Fitting a nanobody to an NlpC/P60 family protein

A protein surface that mixes hydrocarbon, charge and exposed backbone poses a chemical problem: a binder must cover the nonpolar parts while offering partners to the polar groups it takes out of water. The site considered here, made mostly of loops, belongs to an NlpC/P60 family protein from Enterobacteriaceae, and the binder was a nanobody. All structures and effects on binding were computed, not measured.

Target sequence: MMLLKTIFVVSFFTIYSTLAFSSSHGLDNFNQGDINAKIMILKNYSKWEGVRYQFGGTDEKGIDCSALIQKIYRSFDIYLPRTTKEQIKIGKTINKHQLKFGDLVFFKTTKTSRHVGIYIGNQEFIHASTTLGVTISSLENSFWSKRYEKSTRII

Starting nanobody: QVQLQESGGGLVQAGGSLRLTCALSERLDDGYTLGWFRQPPGKEREFVASLLLRGDFTHYTDSVKGRFTISRDNAENTLYLQMNSLKTEDTAVYYCAAREGPITTRPSAYDYWGQGTQVTVSS

Predicted starting complex, target first:
Amino acid sequence: MMLLKTIFVVSFFTIYSTLAFSSSHGLDNFNQGDINAKIMILKNYSKWEGVRYQFGGTDEKGIDCSALIQKIYRSFDIYLPRTTKEQIKIGKTINKHQLKFGDLVFFKTTKTSRHVGIYIGNQEFIHASTTLGVTISSLENSFWSKRYEKSTRII
Amino acid sequence: QVQLQESGGGLVQAGGSLRLTCALSERLDDGYTLGWFRQPPGKEREFVASLLLRGDFTHYTDSVKGRFTISRDNAENTLYLQMNSLKTEDTAVYYCAAREGPITTRPSAYDYWGQGTQVTVSS
Repeated sequence: MMLLKTIFVVSFFTIYSTLAFSSSHGLDNFNQGDINAKIMILKNYSKWEGVRYQFGGTDEKGIDCSALIQKIYRSFDIYLPRTTKEQIKIGKTINKHQLKFGDLVFFKTTKTSRHVGIYIGNQEFIHASTTLGVTISSLENSFWSKRYEKSTRII
Repeated sequence: QVQLQESGGGLVQAGGSLRLTCALSERLDDGYTLGWFRQPPGKEREFVASLLLRGDFTHYTDSVKGRFTISRDNAENTLYLQMNSLKTEDTAVYYCAAREGPITTRPSAYDYWGQGTQVTVSS
């Protein structure tokens, strides 16, 4: 199947876009499973967006960073540990420049505390922010770039 | 290819205990998940419990949580399922399974299976 990236942004952000296969950009390597995973992650973000941060929280009344990851990945029937300390151990370690949509990104926020989000491309990640609630932030933001620790790939 | 061999099944009265053993023919790297599934009479194979080797992270189906314990012995290449407070609805053929990757409850995601061991819980 041949897919062109730009032509097929069409509408599966509104309508399951398709991409050219012989392209020099590698987007012809897209498959239906990758598209479905992106949609599922973005649907979960839409569901959780704006829910306030609460340490130890696991629901719409308040959620913390690692619980959000559990909720999103549970939609793929993937069960992850409850805490960021345990989550950082799961999956294959990924270099920052090799990040792909769905990768977990970890930050060291204090000497004893970590934070986790889900990379969604374009240097952006979904997370439960302590100040903004569930939101999208940038890896290029100075606060997050200075605290970047590690990334892992589960899928 | 790794081969899986279950043992320890049998007949037990409700409220009793059994320990199932799964022998692995070779050591698996820590990216693997080992699990127990069961097939009750007339039903499809269903998830029971699993253990991700990296970090020994475990997950249980709700109906067995608190009664069953999954564990392993790395030196013996062995996975266990300790089953306590057994109920008649626990009657099934129990299967050991393995997959490379994180924990999932779908049987189709597991590539390696044992032949199963019968557990029968009488009232």

Residues are numbered sequentially along each chain, not by an antibody scheme. At the start, the binder's CDR2 loop placed L52 against target I90, F57 against Y79, L80 and P81, and H59 against Y79. In CDR3, binder residues 102 to 106 lay along target D77, I78 and Y79, with P102 also reaching I154. Each trial made one change to the baseline, meaning the best design up to that point.

The predicted consequence of P102→V was stronger binding. Valine rested against target I78 and I154, as proline had. Its branched side chain may have fitted these isoleucines better, or losing the ring may have relaxed the loop, but the contacts did not settle this. V102 entered the baseline.

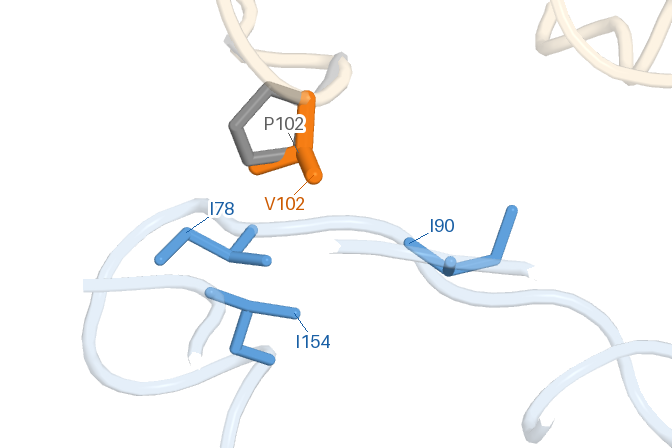
P102→V beside target I78, I90 and I154, with the old side chain gray, the new one orange and target residues blue, as in all close-ups. Each close-up shows one of several predicted models, with close polar atoms joined by dashes; the description keeps to bonds found in a majority of the models.

In the calculations, H59→L was predicted to weaken binding greatly. Both residues lay against target Y79, so the contacts gave no explanation. A flat, polar ring may suit that tyrosine better than branched hydrocarbon does. H59 stayed.

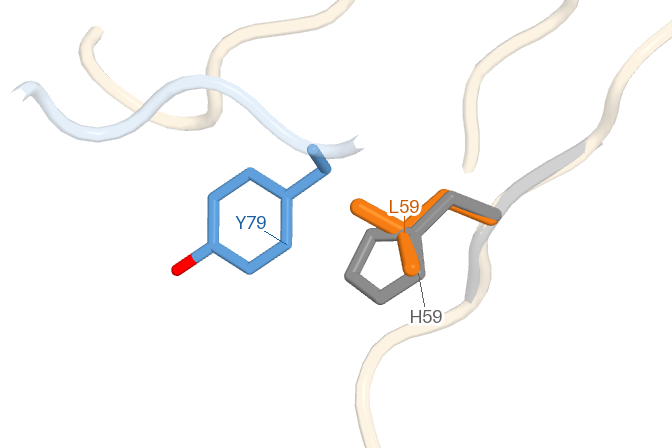
H59→L beside target Y79, with the old binder laid onto the new pose.

The CDR3 change T104→R strengthened modelled binding. Threonine had hydrogen bonded to the side chain and backbone of target D77. Arginine instead bonded to the backbone of F76 and lay along D77 and I78, so its long side chain seemed to trade local polar contacts for broader coverage. R104 was carried forward.

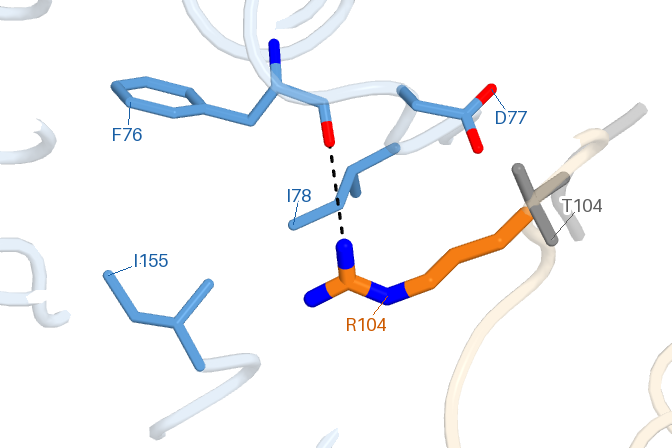
T104→R with target F76, D77, I78 and I155.

The variant T105→N gave a loss in predicted affinity. Asparagine kept the backbone hydrogen bond to target D77 and the packing on Y79, but its side chain bonded to Y79 where threonine's had bonded to D77. A hydroxyl paired with a carboxylate was probably the more valuable interaction, and T105 was retained.

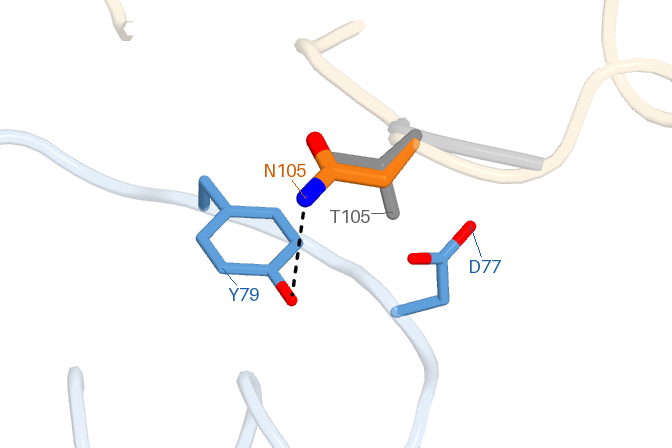
T105→N with target D77 and Y79.

When introduced into the binder, R106→H had little effect on expected binding. The arginine had formed a salt bridge with target D77 in the starting design, but in this baseline it only leaned on D77 and bonded to it through the binder's backbone. Histidine kept just the backbone bond, suggesting that the side chain added little. The baseline kept R106.

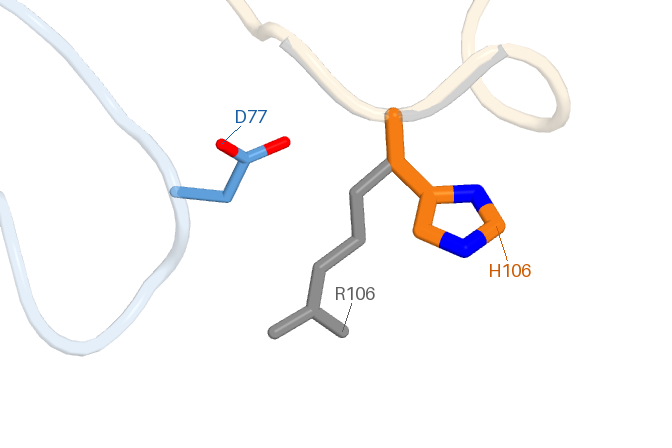
R106→H beside target D77.

The computed consequence of L52→D was much stronger binding. Aspartate touched target I90, as leucine had, while binder R54 gained packing on G91 and V102 gained packing on I90. A carboxylate is no natural partner for isoleucine, so the benefit was probably indirect, with the shorter residue letting both loops settle closer. D52 joined the baseline.

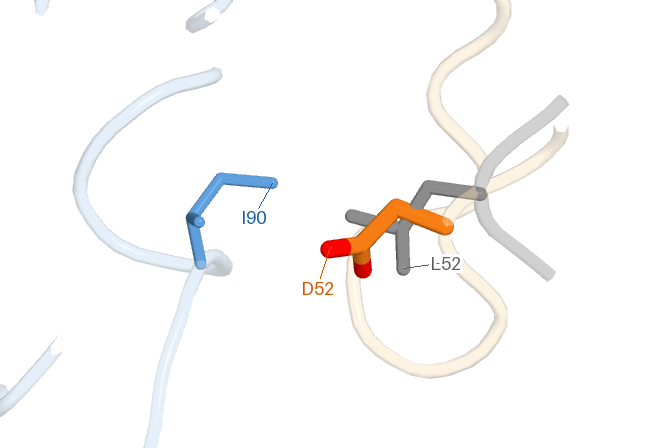
L52→D beside target I90.

R54→Q was predicted to weaken binding. Glutamine preserved arginine's hydrogen bond to the backbone of target G91 but no longer packed against that residue. Glycine leaves the main chain exposed, and the longer arginine may have covered it better. R54 remained.

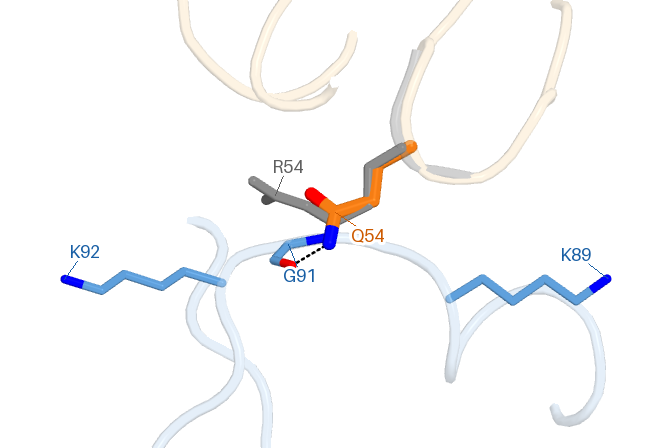
R54→Q with target K89, G91 and K92.

Within CDR3, R104→V left modelled binding about as it was. Valine lost the hydrogen bond to target F76 yet still covered D77 and I78. That packing, more than the bond or the positive charge, therefore appeared to be what the position supplied. R104 stayed in the baseline.

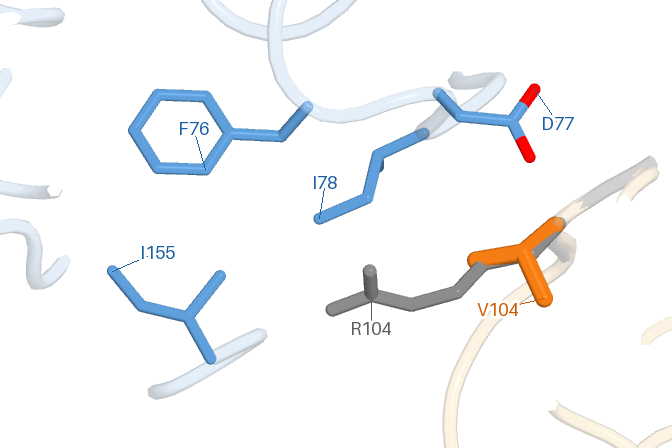
R104→V with target F76, D77, I78 and I155.

The variant G55→L showed a loss in predicted affinity. Glycine had only grazed target K89 and I90, whereas leucine pressed against both and against E86. Binder R54 gained a hydrogen bond to the K89 backbone, but its packing on G91 disappeared, as did that of D52 on I90. The added bulk apparently displaced its neighbors, and G55 was kept.

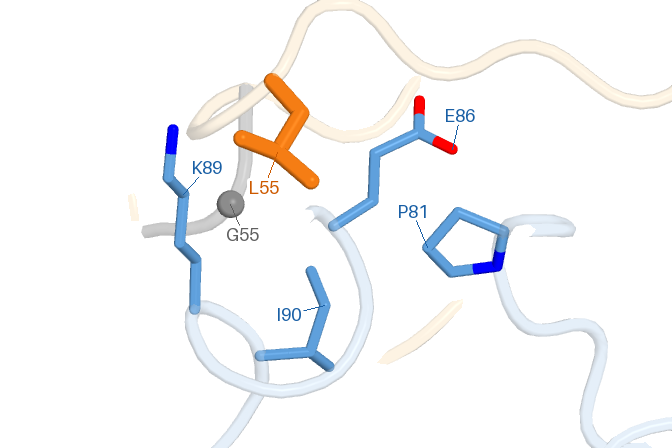
G55→L with target P81, E86, K89 and I90.

Once introduced, F57→K severely impaired expected binding. Phenylalanine had spanned target Y79, L80 and P81, but the lysine variant could not be placed reliably on the target, so its contacts were unknown. A flexible, charged chain was presumably a poor cover for this nonpolar patch. F57 remained.

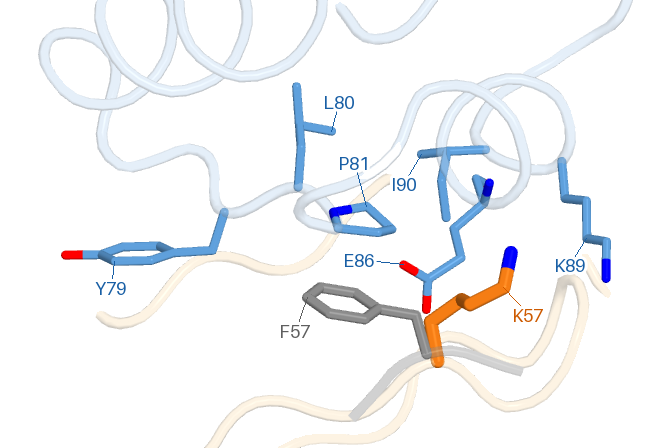
F57→K near target Y79, L80, P81 and I90, with the variant laid onto the earlier design's pose.

The predicted consequence of I103→M was much weaker binding. Both residues packed against target Y79 and shared a backbone-to-backbone hydrogen bond with it, leaving the loss unexplained by contacts. Isoleucine branches close to the main chain and may have held the loop in shape better than flexible methionine. I103 was retained.

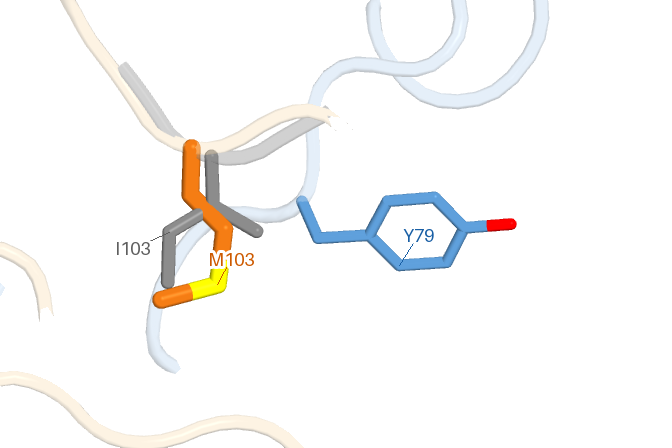
I103→M beside target Y79.

In the calculations, F57→A was predicted to weaken binding sharply. Alanine reached only target P81, giving up the ring's contacts with Y79 and L80. Since no charge was added, the result suggested that the ring's broad surface mattered in itself. The baseline was unchanged.

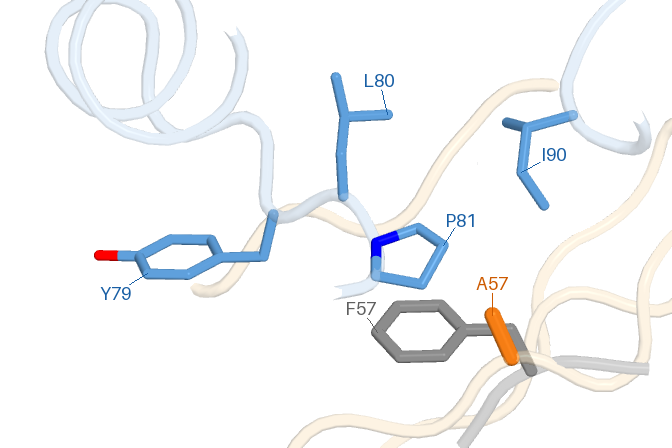
F57→A with target Y79, L80, P81 and I90.

The CDR2 change F57→E greatly weakened modelled binding. No trustworthy arrangement of the complex emerged, so nothing could be said about what replaced the contacts with target Y79, L80 and P81. Either charge, like simple truncation, had fared badly, consistent with a need for a large nonpolar group. F57 stayed.

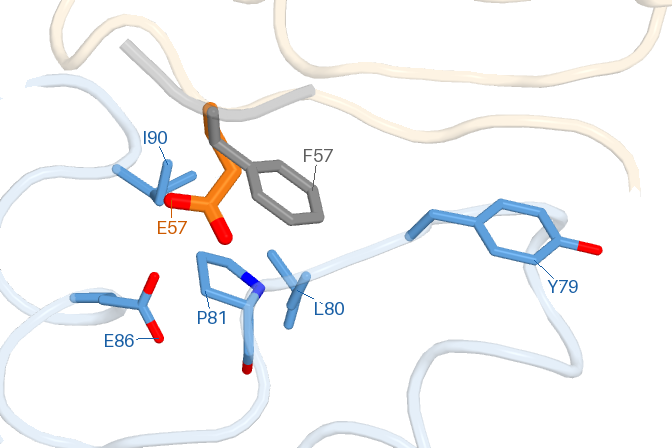
F57→E near target Y79, L80, P81 and E86, with the variant laid onto the earlier design's pose.

The variant R106→S gave roughly equal predicted affinity. Serine lost the packing against target D77 but kept the backbone hydrogen bond, which needs no particular side chain. The change was not adopted.

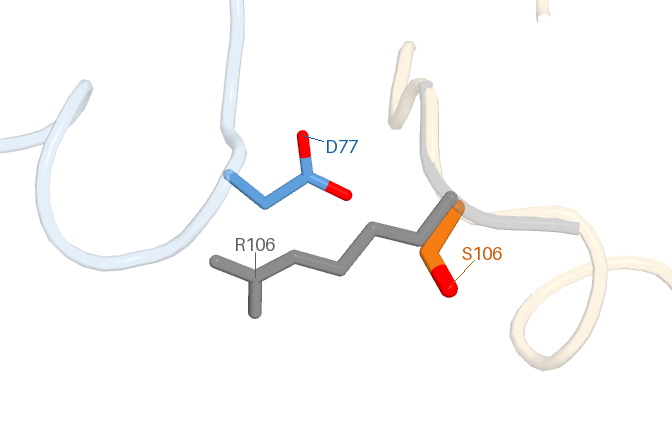
R106→S beside target D77.

When introduced, R106→L made little difference to expected binding. Leucine kept both the backbone bond and the packing on target D77, without a positive charge. With histidine and serine also tolerated, this position seemed to act mainly through its backbone. R106 remained.

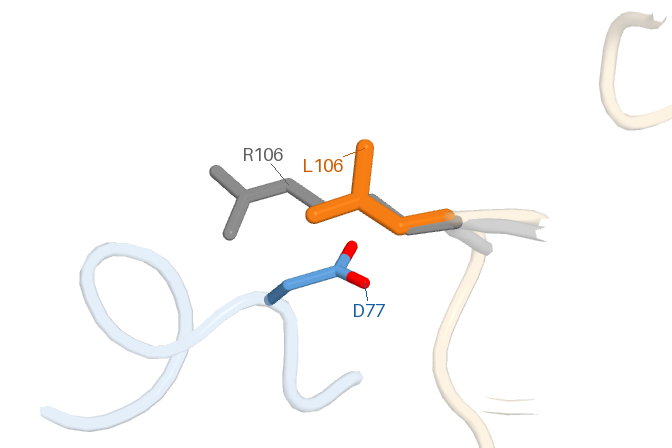
R106→L beside target D77.

The computed consequence of R104→L was much weaker binding. Leucine still touched target I78 but lost the bond to F76 and the packing on D77, and binder R106 lost both its backbone bond and its packing with D77. Valine had been tolerated, so nonpolar character alone was unlikely to be the cause. Leucine's more distant branch may have pushed the loop away from D77. R104 was kept.

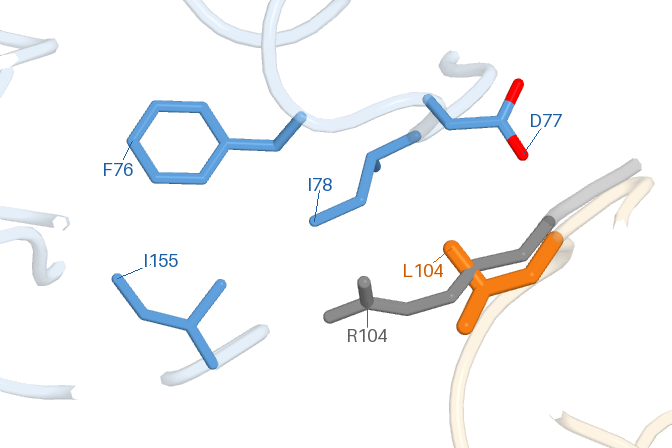
R104→L with target F76, D77, I78 and I155.

The best design overall thus carried P102→V, T104→R and L52→D. It was predicted to bind far better than the starting nanobody, and its interface was modelled with confidence.

Final nanobody: QVQLQESGGGLVQAGGSLRLTCALSERLDDGYTLGWFRQPPGKEREFVASLDLRGDFTHYTDSVKGRFTISRDNAENTLYLQMNSLKTEDTAVYYCAAREGVIRTRPSAYDYWGQGTQVTVSS

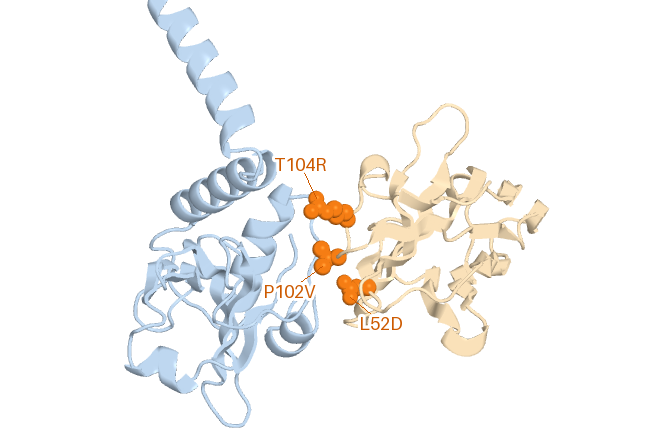
The final complex, with the target pale blue, the binder pale orange and side chains that differ from the start as orange spheres.

Taken together, the predictions favored a binder that gripped the target stretch from D77 to P81. Around target Y79, they favored an aromatic ring at binder position 57, histidine at 59 and isoleucine at 103. At target D77, they favored the T105 hydroxyl, backbone hydrogen bonds from 105 and 106, and arginine or valine at 104 to cover both D77 and I78; the side chain at 106 could vary. Valine at 102 suited the target's I78, I90 and I154, while a short aspartate at 52, arginine at 54 and glycine at 55 suited the surface around I90 and G91. The changes to avoid, by these predictions, were charge or truncation at 57, leucine at 55, 59 or 104, methionine at 103, and amide side chains at 54 or 105.